Side-chain changes in a nanobody against a bacterial lysozyme

The surface this nanobody covers is made of short helical stretches and neighboring loops on a bacterial lysozyme. It presents small polar side chains, some aliphatic and aromatic ones, and lysines. The structures and binding effects described here may be reasonable, but they are all computed, and none has been measured.

The target sequence is: MGYGYLIPKNEWDIYKNGITKEIAEELFLRKVPRFQENVQSKIKVDINQNQFDALVLLCYNIGEGNFNSSSVLKLVNGGSAPVYGNNIDNAWLAWNKSQGKVMQGIIKRRKCELNVYHKGVYEKW

The starting nanobody is: QVQLVESGGGLVQAGGSLRLSCAASGSTLNRYDVGWYRQAPGKQRELVAAILVGGLTNYADSVKGRFTLSRDNAKNTVYLQMNSLKPEDTAVYYCNVQTPDDYWGQGTQVTVSS

Numbering runs sequentially along each chain and follows no antibody scheme. Each design is made from, and compared with, the best one so far, which I call the template.

The first change is p.Asp33Gly, in CDR1. The binder's Asp33 hydrogen bonds to target Ser71 and Tyr84 and lies against Val83 and Tyr84. In the prediction, this change renders the binder far less sticky toward the target, and no reliable bound arrangement emerges. Glycine has no side chain to accept hydrogen bonds from those hydroxyls, which is the likely problem.

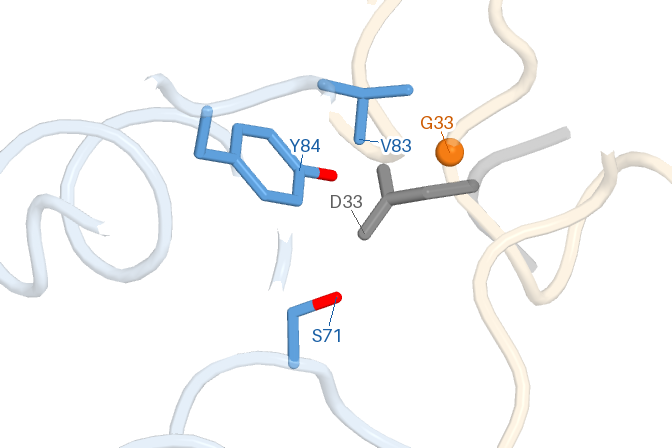
The p.Asp33Gly site with target Ser71, Val83 and Tyr84, showing the old side chain in gray, the new one in orange and target residues in blue, as in all the close-ups. Here and below, any dashes link polar atoms that lie close in one sampled model; only those that persist from model to model count as bonds in the text.

Next is p.Thr99Pro in CDR3, where the threonine hydrogen bonds through its backbone to target Lys74. Binding-wise, the variant is predicted to be impaired. The nanobody shifts, leaving Pro99 against target Ala94 and Trp95. Binder Arg31 gains hydrogen bonds with target Lys97 and Gly100, and binder Leu52 reaches Asn90. However, binder Tyr32 leaves Ser69, and Asp33 loses its Ser71 bond and Val83 contact. Proline's rigid backbone probably suits the original placement poorly, and the new contacts apparently do not compensate.

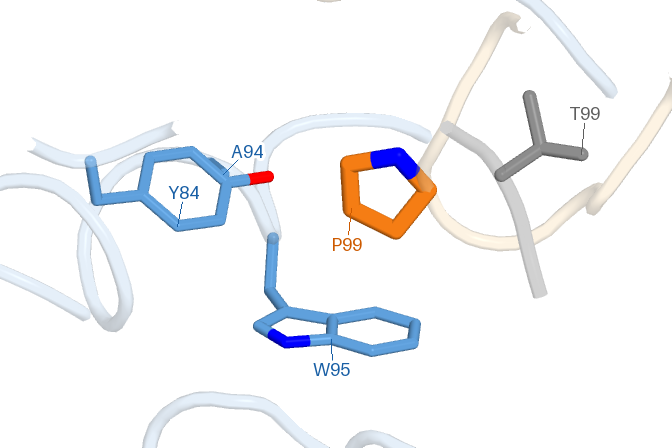
The p.Thr99Pro site with target Tyr84, Ala94 and Trp95, with the old binder superimposed on the new pose.

In CDR2, p.Gly55Phe replaces a glycine that only grazes target Lys97. The computed verdict is strongly detrimental, with no convincing complex. So slight a contact does not explain the loss. Glycine permits backbone angles that other residues resist, and the loop may need that freedom here.

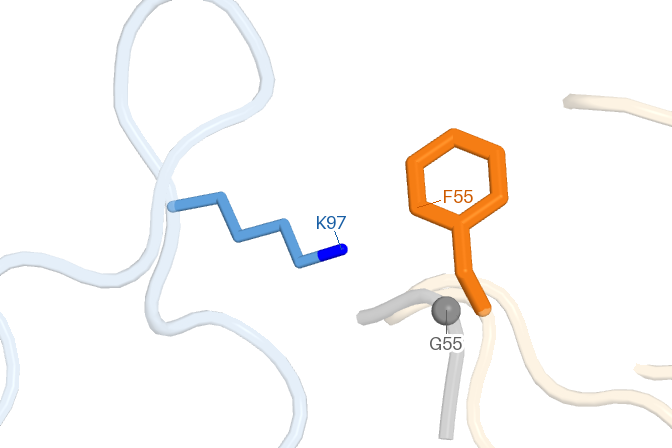
The p.Gly55Phe site beside target Lys97.

The change p.Gln98Asp alters a CDR3 glutamine that hydrogen bonds to target Ser71 and the Val83 backbone while resting on Ala81 and Val83. The predicted interface after this change is much less stable, and the binder cannot be placed with confidence. Aspartate is shorter and lacks glutamine's amide hydrogen bond donor, so it probably cannot bridge the same partners. It would also bring a charge up against nonpolar side chains.

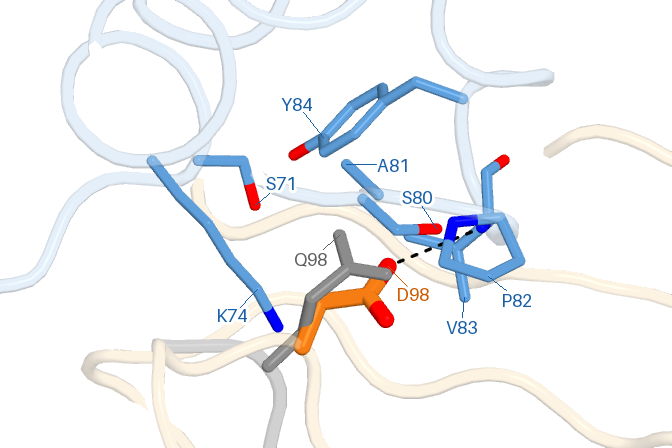
The p.Gln98Asp site with target Ser71, Lys74 and Ser80 through Tyr84.

Back in CDR2, p.Gly54His adds a side chain to a residue whose backbone hydrogen bonds to target Lys97. The modelled consequence for complex formation is a large loss. There is no trustworthy pose to inspect, but the imidazole ring may be an awkward fit so close to the target.

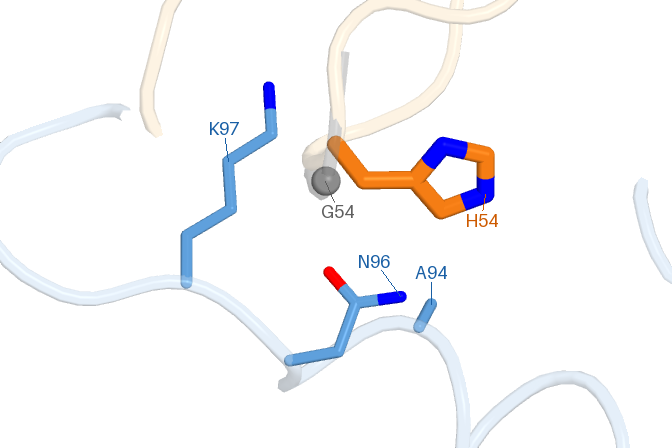
The p.Gly54His site with target Ala94, Asn96 and Lys97.

With p.Thr99Ser, we return to the CDR3 threonine and its backbone bond to target Lys74. This change is expected to improve binding, and it becomes part of the template. Ser99 makes the same bond, so the contacts do not account for the gain. Removing threonine's branching methyl group might let the loop settle more comfortably.

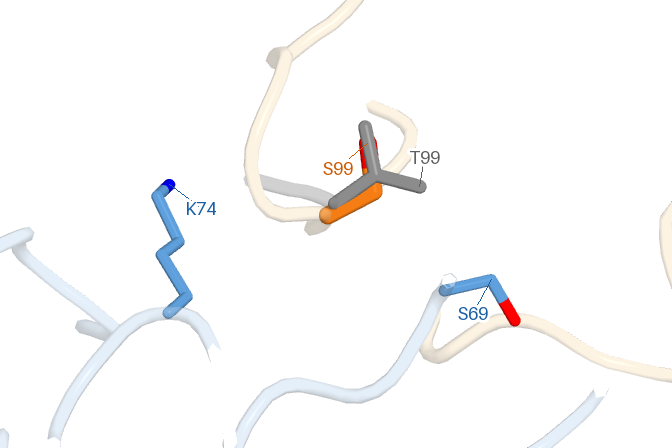
The p.Thr99Ser site with target Ser69 and Lys74.

On this template, p.Gln98Asp is tried again, replacing the glutamine that still links target Ser71, Ala81 and Val83. The change renders the modelled binder far less sticky, again without a dependable pose. Having serine next door does not rescue it, which suggests that the trouble lies in aspartate's own reach and chemistry.

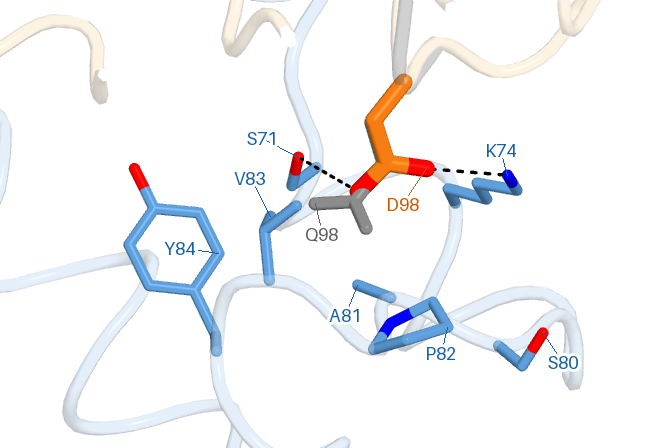
The p.Gln98Asp site in the Ser99 background, with target Ser71, Lys74 and Ser80 through Tyr84.

The next design carries p.Gly55Pro, at the CDR2 glycine that brushes target Lys97. For binding, the variant is predicted to be severely impaired, and its position on the target is unresolved. Phenylalanine and proline are very different, but both restrict the backbone more than glycine does. Their shared result points toward loop geometry as the cause.

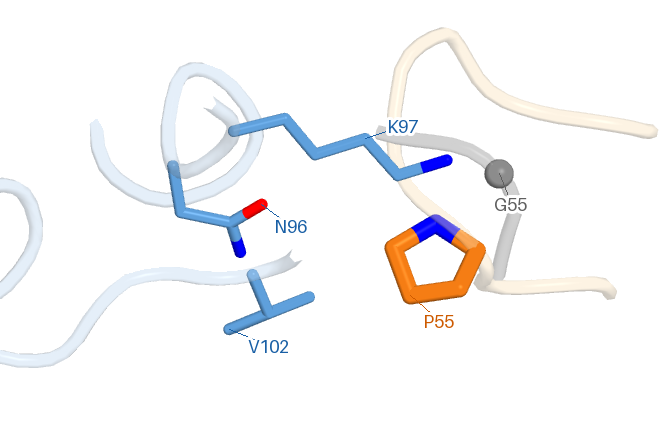
The p.Gly55Pro site with target Asn96, Lys97 and Val102.

In p.Ala50Ile, the residue replaced is a CDR2 alanine whose side chain meets target Val83. The predicted verdict is heavily detrimental, with no credible docking. Isoleucine and valine are chemically compatible, so size is the likelier issue. Binder Asp33, Leu47, Leu52 and Gln98 also touch Val83, and there may be room for little more than a methyl group.

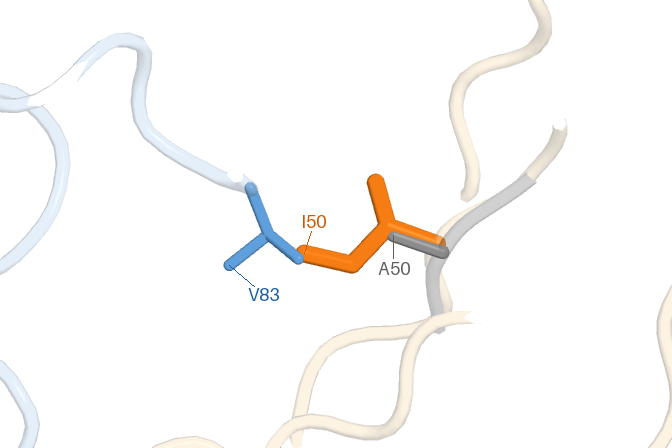
The p.Ala50Ile site with target Val83, with the variant superimposed on the template's pose.

Further along CDR2, p.Val53Met replaces a valine that sits against target Ala94 and Trp95. The computed interface is much less stable, and no well-defined complex results. Both side chains are hydrophobic, so I infer that shape matters: compact, branched valine may fit a spot that long, flexible methionine does not.

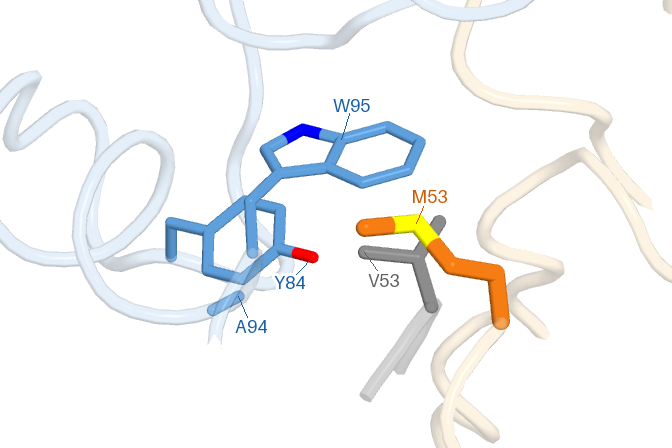
The p.Val53Met site with target Tyr84, Ala94 and Trp95.

Then comes p.Gly54Asn, at the glycine that bonds through its backbone to target Lys97. The predicted consequence for complex formation is a large gain, and Asn54 joins Ser99 in the template. The backbone bond survives, and the new residue also nestles against target Ala94 and Lys97. Asparagine seems big enough to add contact without the bulk of histidine's ring. It also tolerates many glycine-like backbone conformations, which may help.

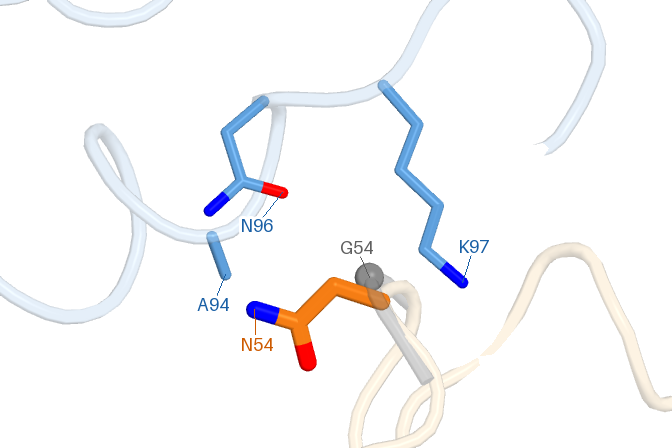
The p.Gly54Asn site with target Ala94, Asn96 and Lys97.

The change p.Leu52Ile rearranges a CDR2 side chain that contacts target Val83 and Tyr84. It is expected to leave binding about as it is, so the template keeps leucine. Ile52 touches Tyr84 but no longer Val83. Elsewhere, binder Asp33 loses its Val83 contact, and Asn54 gives up Ala94 while gaining a hydrogen bond to target Asn96. These small trades may roughly cancel.

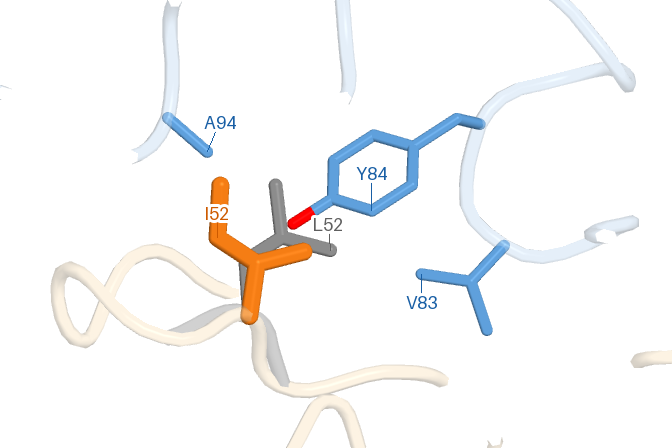
The p.Leu52Ile site with target Val83, Tyr84 and Ala94.

With p.Asp33Pro, the change again falls on the CDR1 aspartate that bonds to target Ser71 and Tyr84 and touches Val83. It renders the binder far less sticky in the calculation, which finds no reliable pose. Glycine loosens a backbone and proline stiffens it, yet both fare badly here. The simplest inference is that both lack the carboxylate that engages the target's hydroxyls.

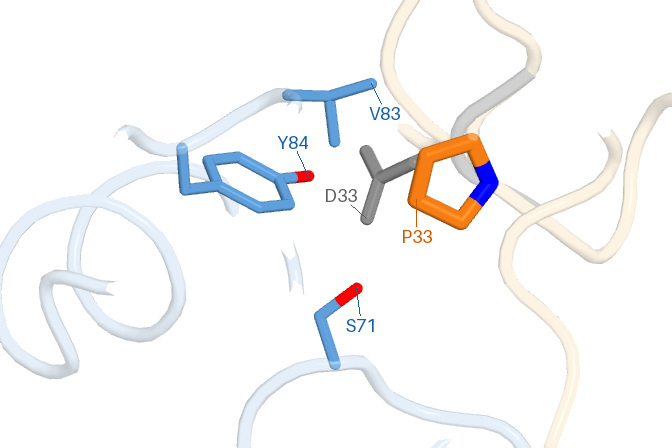
The p.Asp33Pro site with target Ser71, Val83 and Tyr84.

Next, p.Asn54Tyr replaces the asparagine that lies against target Ala94 and Lys97 and makes the backbone bond to Lys97. Predicted binding is greatly impaired. Tyr54 keeps that bond and contacts target Trp95, Asn96 and Lys97, while binder Arg31 gains a backbone hydrogen bond to Ser69. But binder Gln98 loses its bonds to Ser71 and the Val83 backbone, and Asp33 loses its Val83 contact. The ring probably gains its local contacts at the expense of the central ones, consistent with histidine's poor showing here.

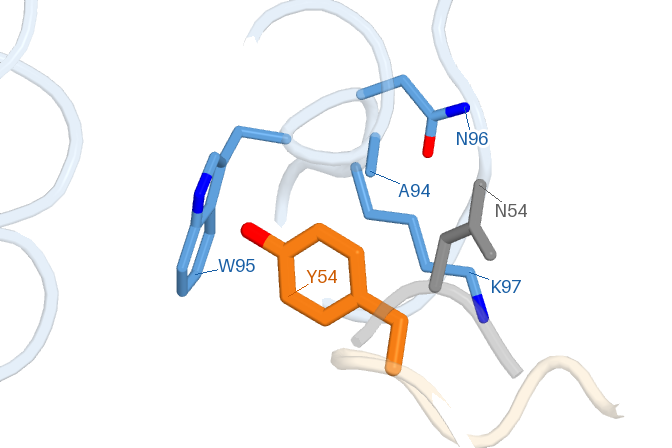
The p.Asn54Tyr site with target Ala94, Trp95, Asn96 and Lys97.

In CDR3, p.Pro100Val replaces a proline resting on target Ser69, Leu73 and Lys74. The modelled verdict is detrimental. Val100 touches the same residues, and binder Ser99 even gains a hydrogen bond to the Ser69 backbone, so the contacts do not explain the decline. Proline may help by holding the loop in a suitable shape.

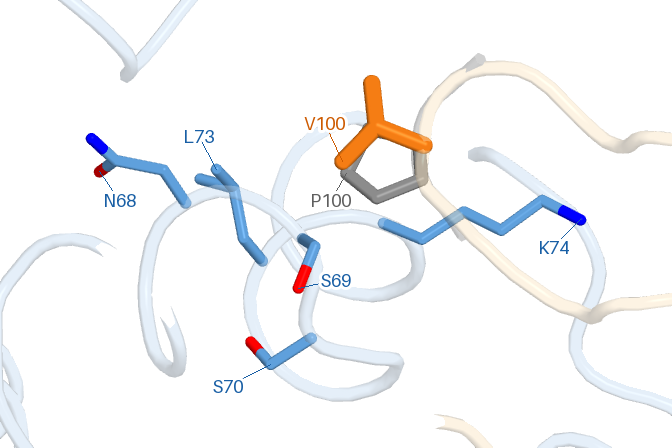
The p.Pro100Val site with target Asn68, Ser69, Ser70, Leu73 and Lys74.

The change p.Asp102Tyr removes the CDR3 aspartate that forms a salt bridge with target Lys74. The interface is predicted to be much less stable, and no confident placement is found. Neutral tyrosine cannot supply that charge pairing, which is a likely cause, although its bulk could also contribute.

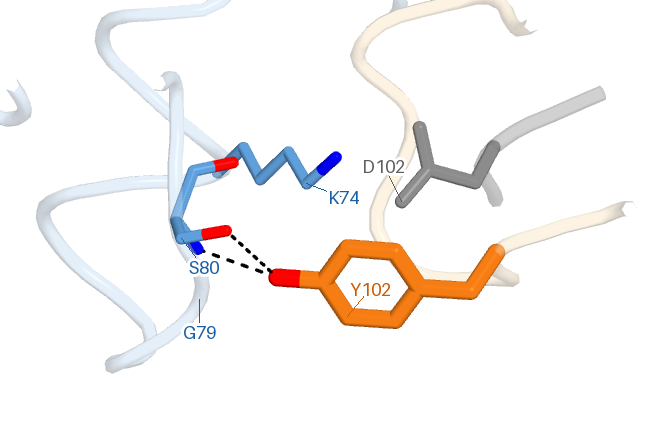
The p.Asp102Tyr site with target Lys74, Gly79 and Ser80.

The best design overall is p.Gly54Asn + p.Thr99Ser. It is predicted to bind far better than the starting nanobody, with a confidently modelled interface. In this model, binder Arg31 lies against target Gly65 and hydrogen bonds to Asn66, and framework Leu47 touches Pro82 as well as Val83. The Ser99 backbone bond to Lys74 no longer appears, so that bond may be dispensable.

Its sequence is: QVQLVESGGGLVQAGGSLRLSCAASGSTLNRYDVGWYRQAPGKQRELVAAILVNGLTNYADSVKGRFTLSRDNAKNTVYLQMNSLKPEDTAVYYCNVQSPDDYWGQGTQVTVSS

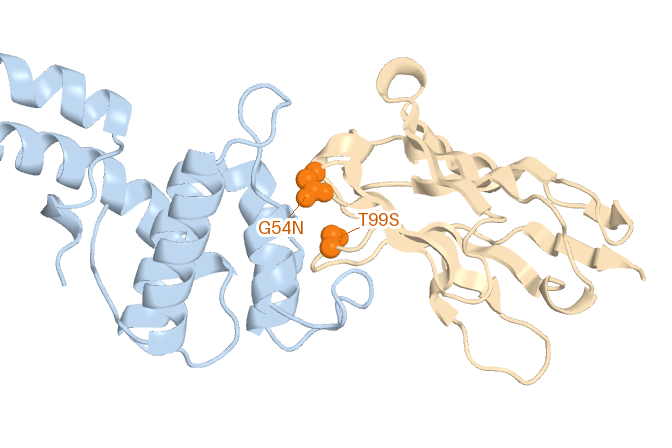
The whole final complex, with the target in pale blue, the binder in pale orange and the side chains that differ from the start as orange spheres.

For this target, the predictions favor a polar core of binder Asp33 and Gln98: a carboxylate for target Ser71 and Tyr84, and a long, neutral amide for Ser71 and the Val83 backbone. Around target Val83 and Tyr84, they favor a small residue at binder position 50 and either leucine or isoleucine at 52. Target Ala94, Trp95 and Lys97 are best served by compact Val53 and modestly sized Asn54, followed by a flexible Gly55. On the Lys74 side, the preferred binder residues are a small serine at 99, proline at 100 and a negative charge at 102.

The same predictions argue against removing either aspartate, shortening Gln98 to aspartate, enlarging 50 or 53, putting aromatic rings at 54, or restricting the backbone at 55 or 99. Extra contacts appear useful only when they leave the central hydrogen bonds intact.